Researcher: The target is a hemerythrin-like domain-containing protein from Rhodospirillales: MEFGDQFKASWKDSFIVGDSEIDAQHRAFFDEIMAVAQALDRGEGREAVIAFYRVFYGALRVHFRDEEAMLARVAFPDIEEHHAEHQALLASVAAVEGMLLTGEGVDQWRFVVKRLFVALVEHIAGTDMRYKAHLRDFRRKLSPCPERLRRIP

The starting design is a 65-residue minibinder: SRREEVRRAIERVMERARQQSGPLIAYLYSMLEDLKRLLEESPSPPTERELAAMFADARRVERLL

How does it sit on the target?

Modeller: Every structure and binding effect we discuss is a computational prediction, not a measurement. The binder's second helix lays Leu24, Tyr27, Leu28, Met31, Leu35 and Leu38 along a hydrophobic strip that includes target Phe7, Phe111, Phe117, Val118 and Val121. Binder Asp34 pairs with target Lys114. From the binder's third helix, Asp57 pairs with target Arg115, and Arg63 with target Glu122.

Researcher: Binder Glu41 has no steady contact, while Asp57 has that salt bridge. Would E41R/D57Q likely compromise the binder's hold?

Modeller: Yes, probably severely. No reliable binding arrangement emerges. Neutralizing the partner of target Arg115 may contribute, though the two changes aren't separated.

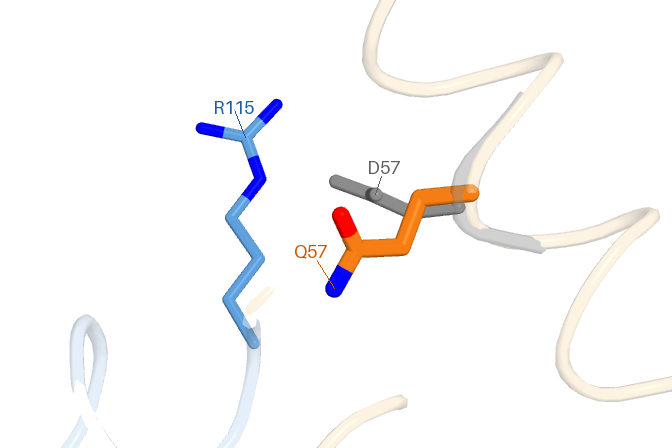
D57Q is overlaid on the starting pose near target Arg115, with the old side chain gray, the new one orange and the target blue. Here and below, any dashes link polar atoms that lie close in one sampled model; a bond that most other predictions lack is treated as absent in the text.

Researcher: Binder Leu35 and Leu38 both rest against target Phe111. With L35F/L38G, do we lose predicted affinity?

Modeller: Yes, predicted affinity falls sharply, and the binder's placement becomes uncertain. Glycine removes a side chain and may loosen the helix, while phenylalanine could crowd the site.

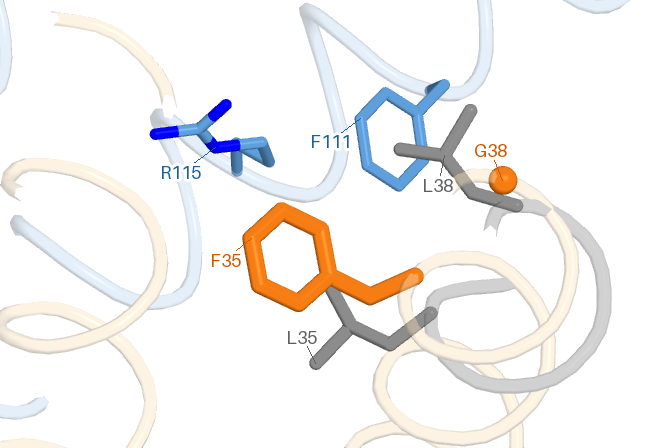
L35F/L38G is shown beside target Phe111 and Arg115.

Researcher: Binder Tyr27 touches target Phe3, Gln6, Phe7 and Phe117 and hydrogen-bonds to the backbone there. Could Y27N/D57Y, which also replaces the partner of target Arg115, boost binding?

Modeller: No, it likely reduces binding greatly, leaving no dependable pose. Asparagine seems too small and polar for that aromatic patch, and tyrosine cannot replace aspartate's charge.

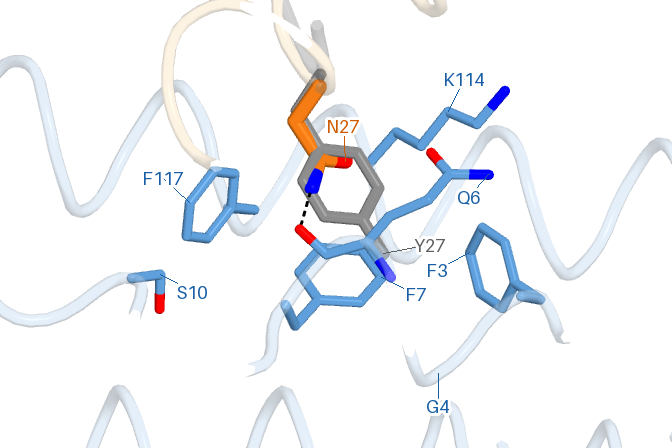
Y27N is shown among target Phe3, Gln6, Phe7 and Phe117.

Researcher: Binder Ala53 grazes target Arg115, and binder Arg63 pairs with target Glu122. Would A53K/R63E likely weaken the hold?

Modeller: Yes, the predicted loss is large, with no clear docking position. Each change could bring like charges together.

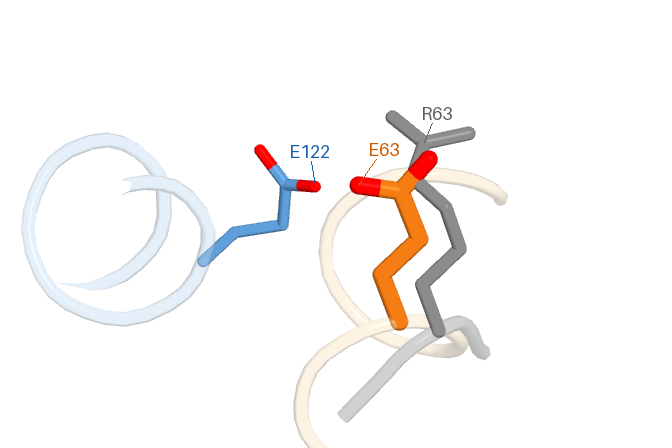
R63E is overlaid on the starting pose beside target Glu122.

Researcher: Binder Met31 lies against target Phe111, Lys114, Arg115 and Val118, and binder Leu35 shares that phenylalanine. Should we expect M31P/L35E to cost affinity?

Modeller: Yes, computed affinity drops steeply, and the pose is unresolved. Proline probably disrupts the helix, while glutamate puts charge against a hydrophobic surface.

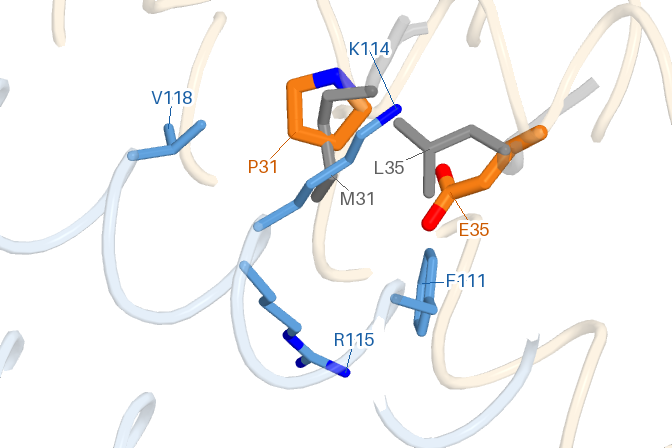
M31P/L35E is shown with target Phe111, Lys114, Arg115 and Val118.

Researcher: Binder Leu24 touches target Ser10, Lys12, Phe117 and Val121, while binder Leu64 meets target Val121 and Glu122. Could L24G/L64M strengthen binding?

Modeller: No, binding is likely far weaker, with no trustworthy arrangement. Stripping the side chain from binder position 24 plausibly leaves a gap, though methionine's share is unknown.

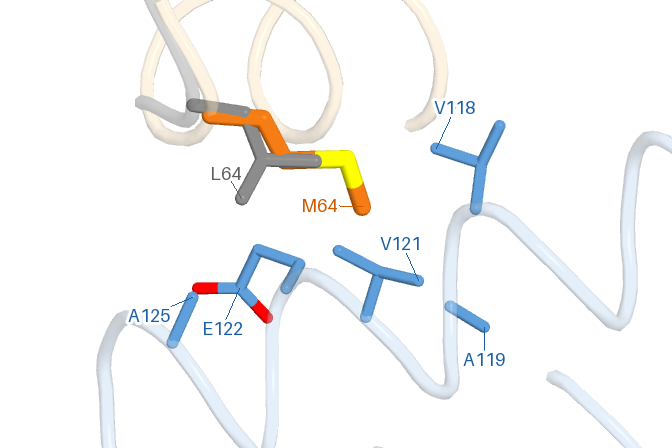
L64M is overlaid on the starting pose near target Val121, Glu122 and Ala125.

Researcher: Binder Asp34 touches target Phe111 besides pairing with Lys114. Would D34F/L64T, which also replaces the leucine against target Val121, likely loosen the hold?

Modeller: Yes, probably by a lot, and the binder cannot be placed with confidence. Losing a salt bridge and some hydrophobic surface could both matter.

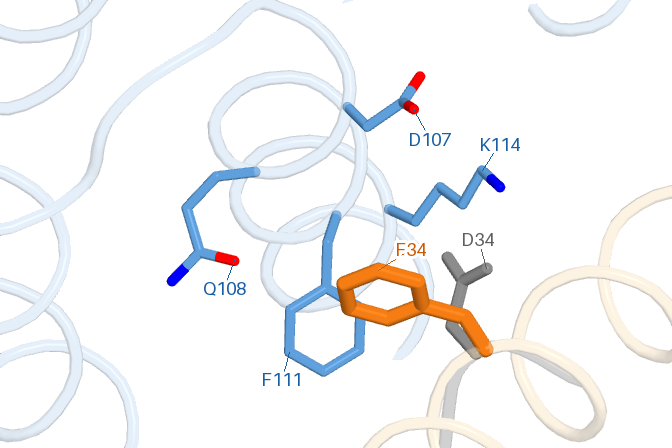
D34F is overlaid on the starting pose near target Phe111 and Lys114.

Researcher: L24Q/D57N replaces the leucine against target Phe117 and the aspartate paired with target Arg115. Do we lose modelled affinity?

Modeller: Yes, modelled affinity falls heavily, without a settled pose. The amides presumably supply neither the oily surface of the one nor the charge of the other.

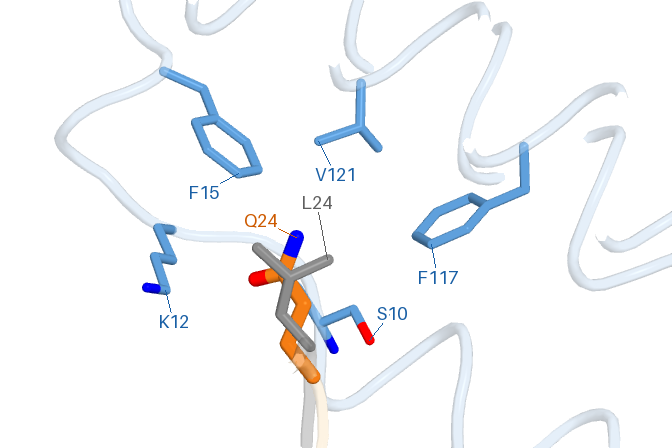
L24Q is overlaid on the starting pose near target Phe15, Phe117 and Val121.

Researcher: Binder Pro23 touches target Ala9, and binder Leu64 sits on target Val121 and Glu122. Could P23Q/L64F boost binding?

Modeller: No, it likely cuts binding sharply, and no reliable contacts are available to explain why. Proline may help shape the beginning of the second helix, but neither change is isolated.

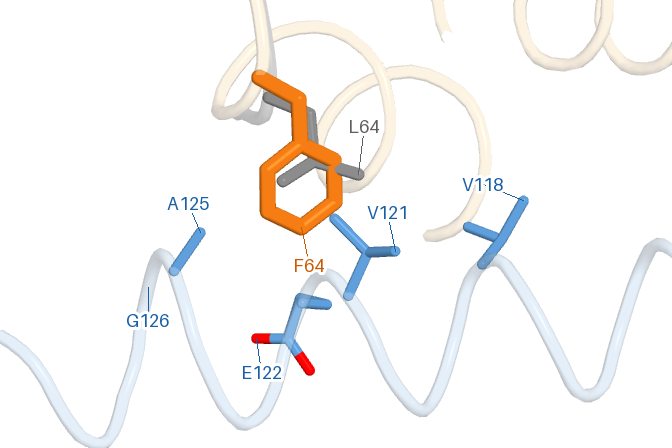
L64F is shown near target Val121, Glu122 and Ala125.

Researcher: Binder Leu38 meets target Phe111, and binder Ala53 only brushes target Arg115. Would L38I/A53D likely compromise the hold?

Modeller: Unlikely; the hold would probably tighten, and this becomes the current lead. Both new residues keep the old contacts, so these don't explain the gain. Aspartate may benefit from the arginine's nearby positive charge, although no salt bridge appears.

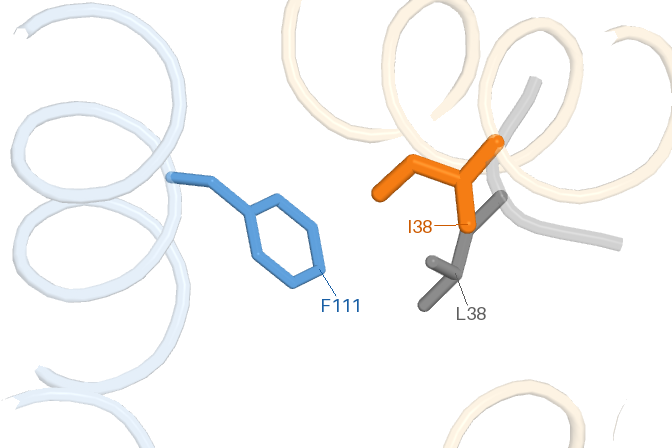
L38I is shown beside target Phe111.

Researcher: In that lead, Met31 still lies between target Phe111 and Val118. Binder Arg60 hydrogen-bonds to target Ser92 and touches Val118, Ala119 and Glu122. With M31F/R60E, does predicted affinity fall?

Modeller: Yes, a steep fall is predicted, with no convincing pose. Glutamate may be repelled by target Glu122, and the ring's own effect is unclear.

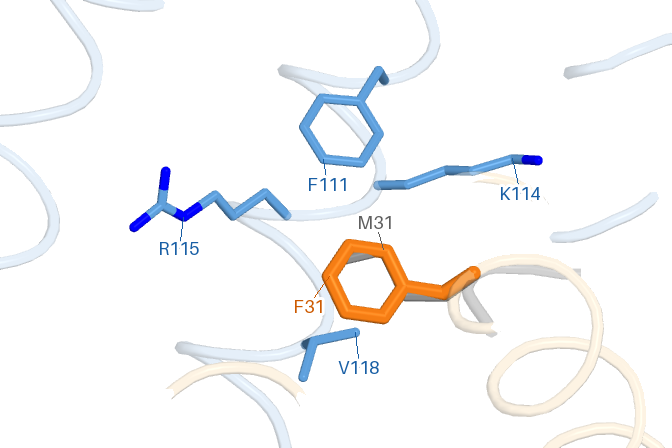
M31F is shown among target Phe111, Lys114, Arg115 and Val118.

Researcher: On the binder, Ser30 hydrogen-bonds to target Lys114, Asp57 pairs with target Arg115, and Leu64 meets target Val121 and Glu122. Could S30E/D57E/L64I improve binding?

Modeller: No, binding likely drops greatly, and the placement is doubtful. Two changes are chemically conservative, so side-chain length and shape may matter, but any of the three could be responsible.

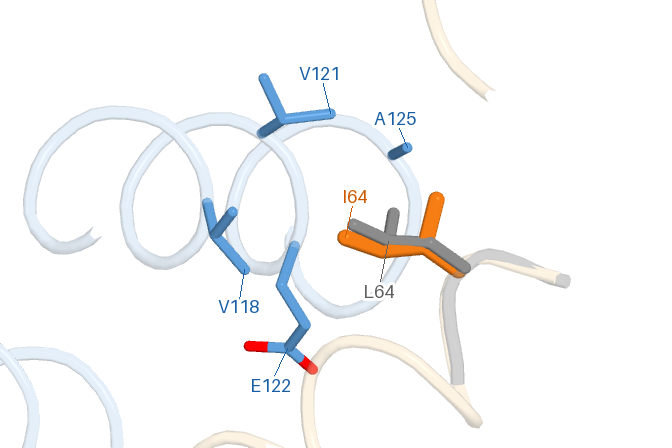
L64I is overlaid on the lead's pose near target Val121, Glu122 and Ala125.

Researcher: Binder Leu24 now touches target Lys12, Phe117 and Val121, and binder Arg63 still pairs with target Glu122. Would L24W/R63Q likely weaken the grip?

Modeller: Yes, probably drastically, with no well-defined complex. Tryptophan may be too bulky, and glutamine gives up the charge pair.

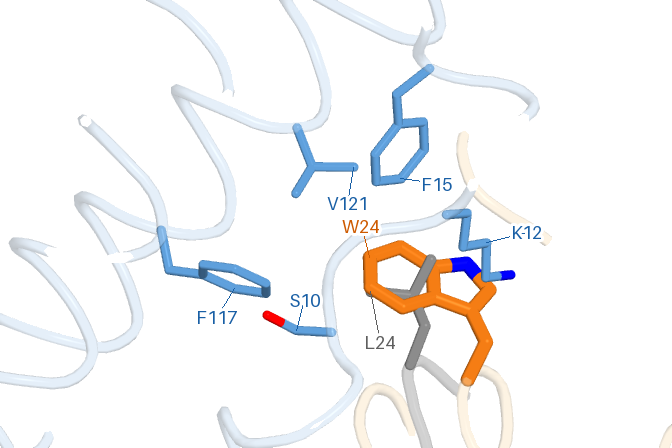
L24W is shown among target Lys12, Phe15, Phe117 and Val121.

Researcher: Binder Asp34 contacts target Phe111 and Lys114, while binder Asp53 skims target Arg115. If we make D34V/D53E, do we lose computed affinity?

Modeller: Yes, computed affinity is far lower, and the pose is uncertain. Both trials replacing binder Asp34 fare badly, suggesting that its salt bridge matters, though each includes another change.

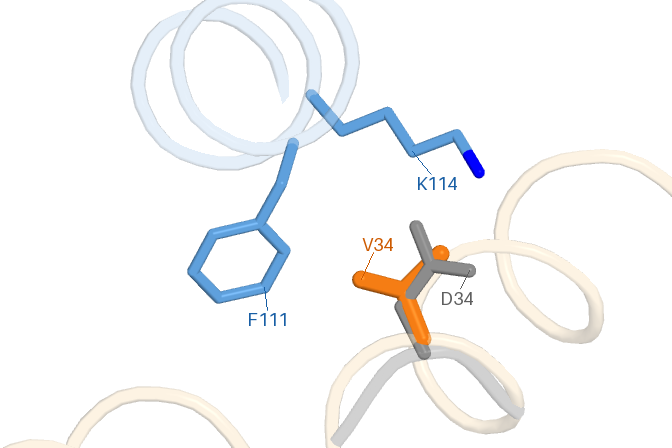
D34V is overlaid on the lead's pose beside target Phe111 and Lys114.

Researcher: Binder Tyr27 lies against target Phe3, Gln6, Phe7 and Phe117, and binder Leu64 against target Val121 and Glu122. Could Y27L/L64F boost binding?

Modeller: Yes, it likely does, and both changes join the current lead. Binder Leu27 keeps those neighbours except Phe3. Binder Phe64 reaches target Phe15, Val121 and Ala125, and binder Leu24 also gains target Phe15. Position 27 seems to need hydrophobic character more than a ring. L64F fares badly alongside P23Q, so it cannot simply take the credit.

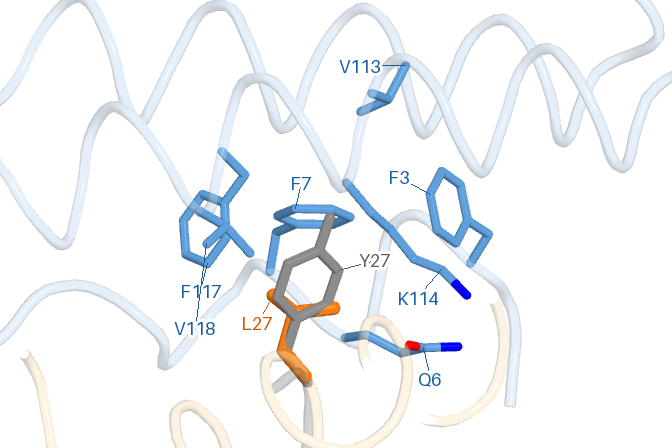
Y27L is shown among target Phe3, Gln6, Phe7 and Phe117.

Researcher: Binder Leu24 touches target Lys12, Phe15, Phe117 and Val121, and binder Met31 touches target Phe111, Lys114, Arg115 and Val118. Would L24M/M31Y likely compromise the hold?

Modeller: Yes, it likely weakens it, so the lead stands. Binder Tyr31 keeps methionine's neighbours, while Met24 trades target Lys12 for Ser10. Binder Arg60 loses target Ser92 and Ala119. Flexible methionine may fit less snugly than leucine, but the cause isn't isolated.

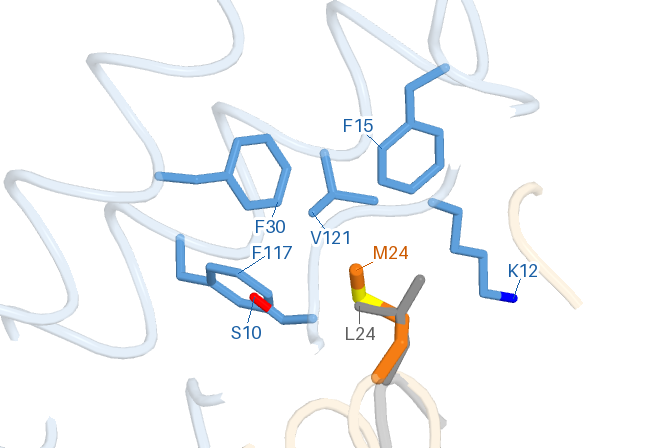
L24M is shown near target Ser10, Lys12, Phe15 and Phe117.

Researcher: Binder Met31 has those same contacts, Pro46 has no steady one, and Phe64 meets target Phe15, Val121 and Ala125. With M31Y/P46E/F64L, do we lose predicted affinity?

Modeller: No, we are predicted to gain it, and all three enter the current lead. On the binder, Tyr31 occupies methionine's site, Glu46 makes no steady contact, and Leu64 touches target Ala125 and Gly126. Binder Glu50 takes over from Asp57 in pairing with target Arg115, and binder Met54 reaches target Phe111. Binder Arg60 again loses target Ser92 and Ala119.

This suggests that the third helix reseats, perhaps because its proline is gone. M31Y appears in both a loss and a gain, so its own contribution remains open.

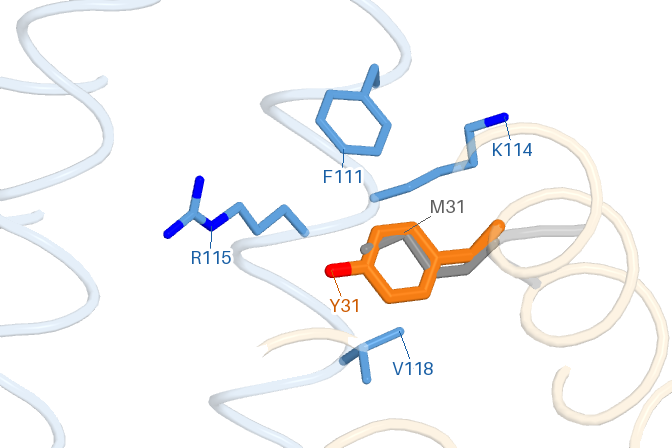
M31Y is shown among target Phe111, Lys114, Arg115 and Val118.

Researcher: Binder Arg60 now forms a salt bridge with target Glu122, and binder Val61 touches target Val121 and Glu122. Could R60E/V61K strengthen binding?

Modeller: No, it likely reduces binding greatly. Binder Lys61 touches target Val118 and pairs with Glu122, but binder Glu60 puts a negative charge beside that same glutamate. Binder Met54 loses target Phe111 and Arg115, and binder Leu64 loses target Ala125. Repulsion and lost packing probably outweigh the new salt bridge.

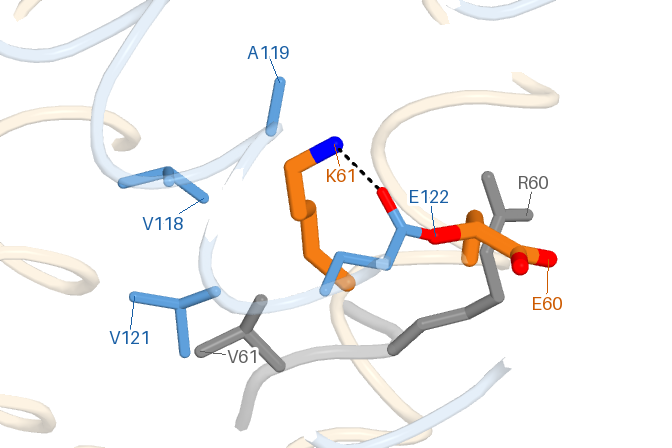
R60E/V61K is shown near target Val118, Ala119, Val121 and Glu122.

Researcher: Which design comes out best overall?

Modeller: The one carrying Y27L/M31Y/L38I/P46E/A53D, which has a confidently modelled interface and is predicted to be far better than the start: SRREEVRRAIERVMERARQQSGPLIALLYSYLEDLKRILEESPSPETERELADMFADARRVERLL

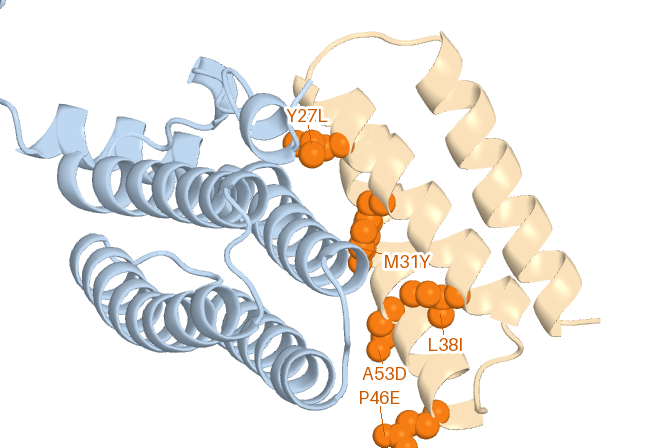
The final complex shows the target in pale blue and the binder in pale orange, with side chains that differ from the start as orange spheres.

Researcher: What does this target want from a binder?

Modeller: The predictions favor a hydrophobic face on the binder's second helix. Leucines at 24 and 27 cover the region of target Phe7, Phe15 and Phe117. Tyrosine or methionine at 31, with aliphatic side chains at 35 and 38, surrounds target Phe111. Binder Met54, Val61 and Leu64 extend the packing from the third helix.

They also favor complementary polar partners: binder Ser30 and Asp34 for target Lys114, an acid such as binder Glu50 for target Arg115, and binder Arg60 for target Glu122.

They disfavor glutamate at binder positions 60 and 63, glycine or proline within the second helix's contact face beyond Pro23, polar amides at 24 or 27, and tryptophan at 24. Because every trial combines changes, these preferences are inferences from the pattern as a whole.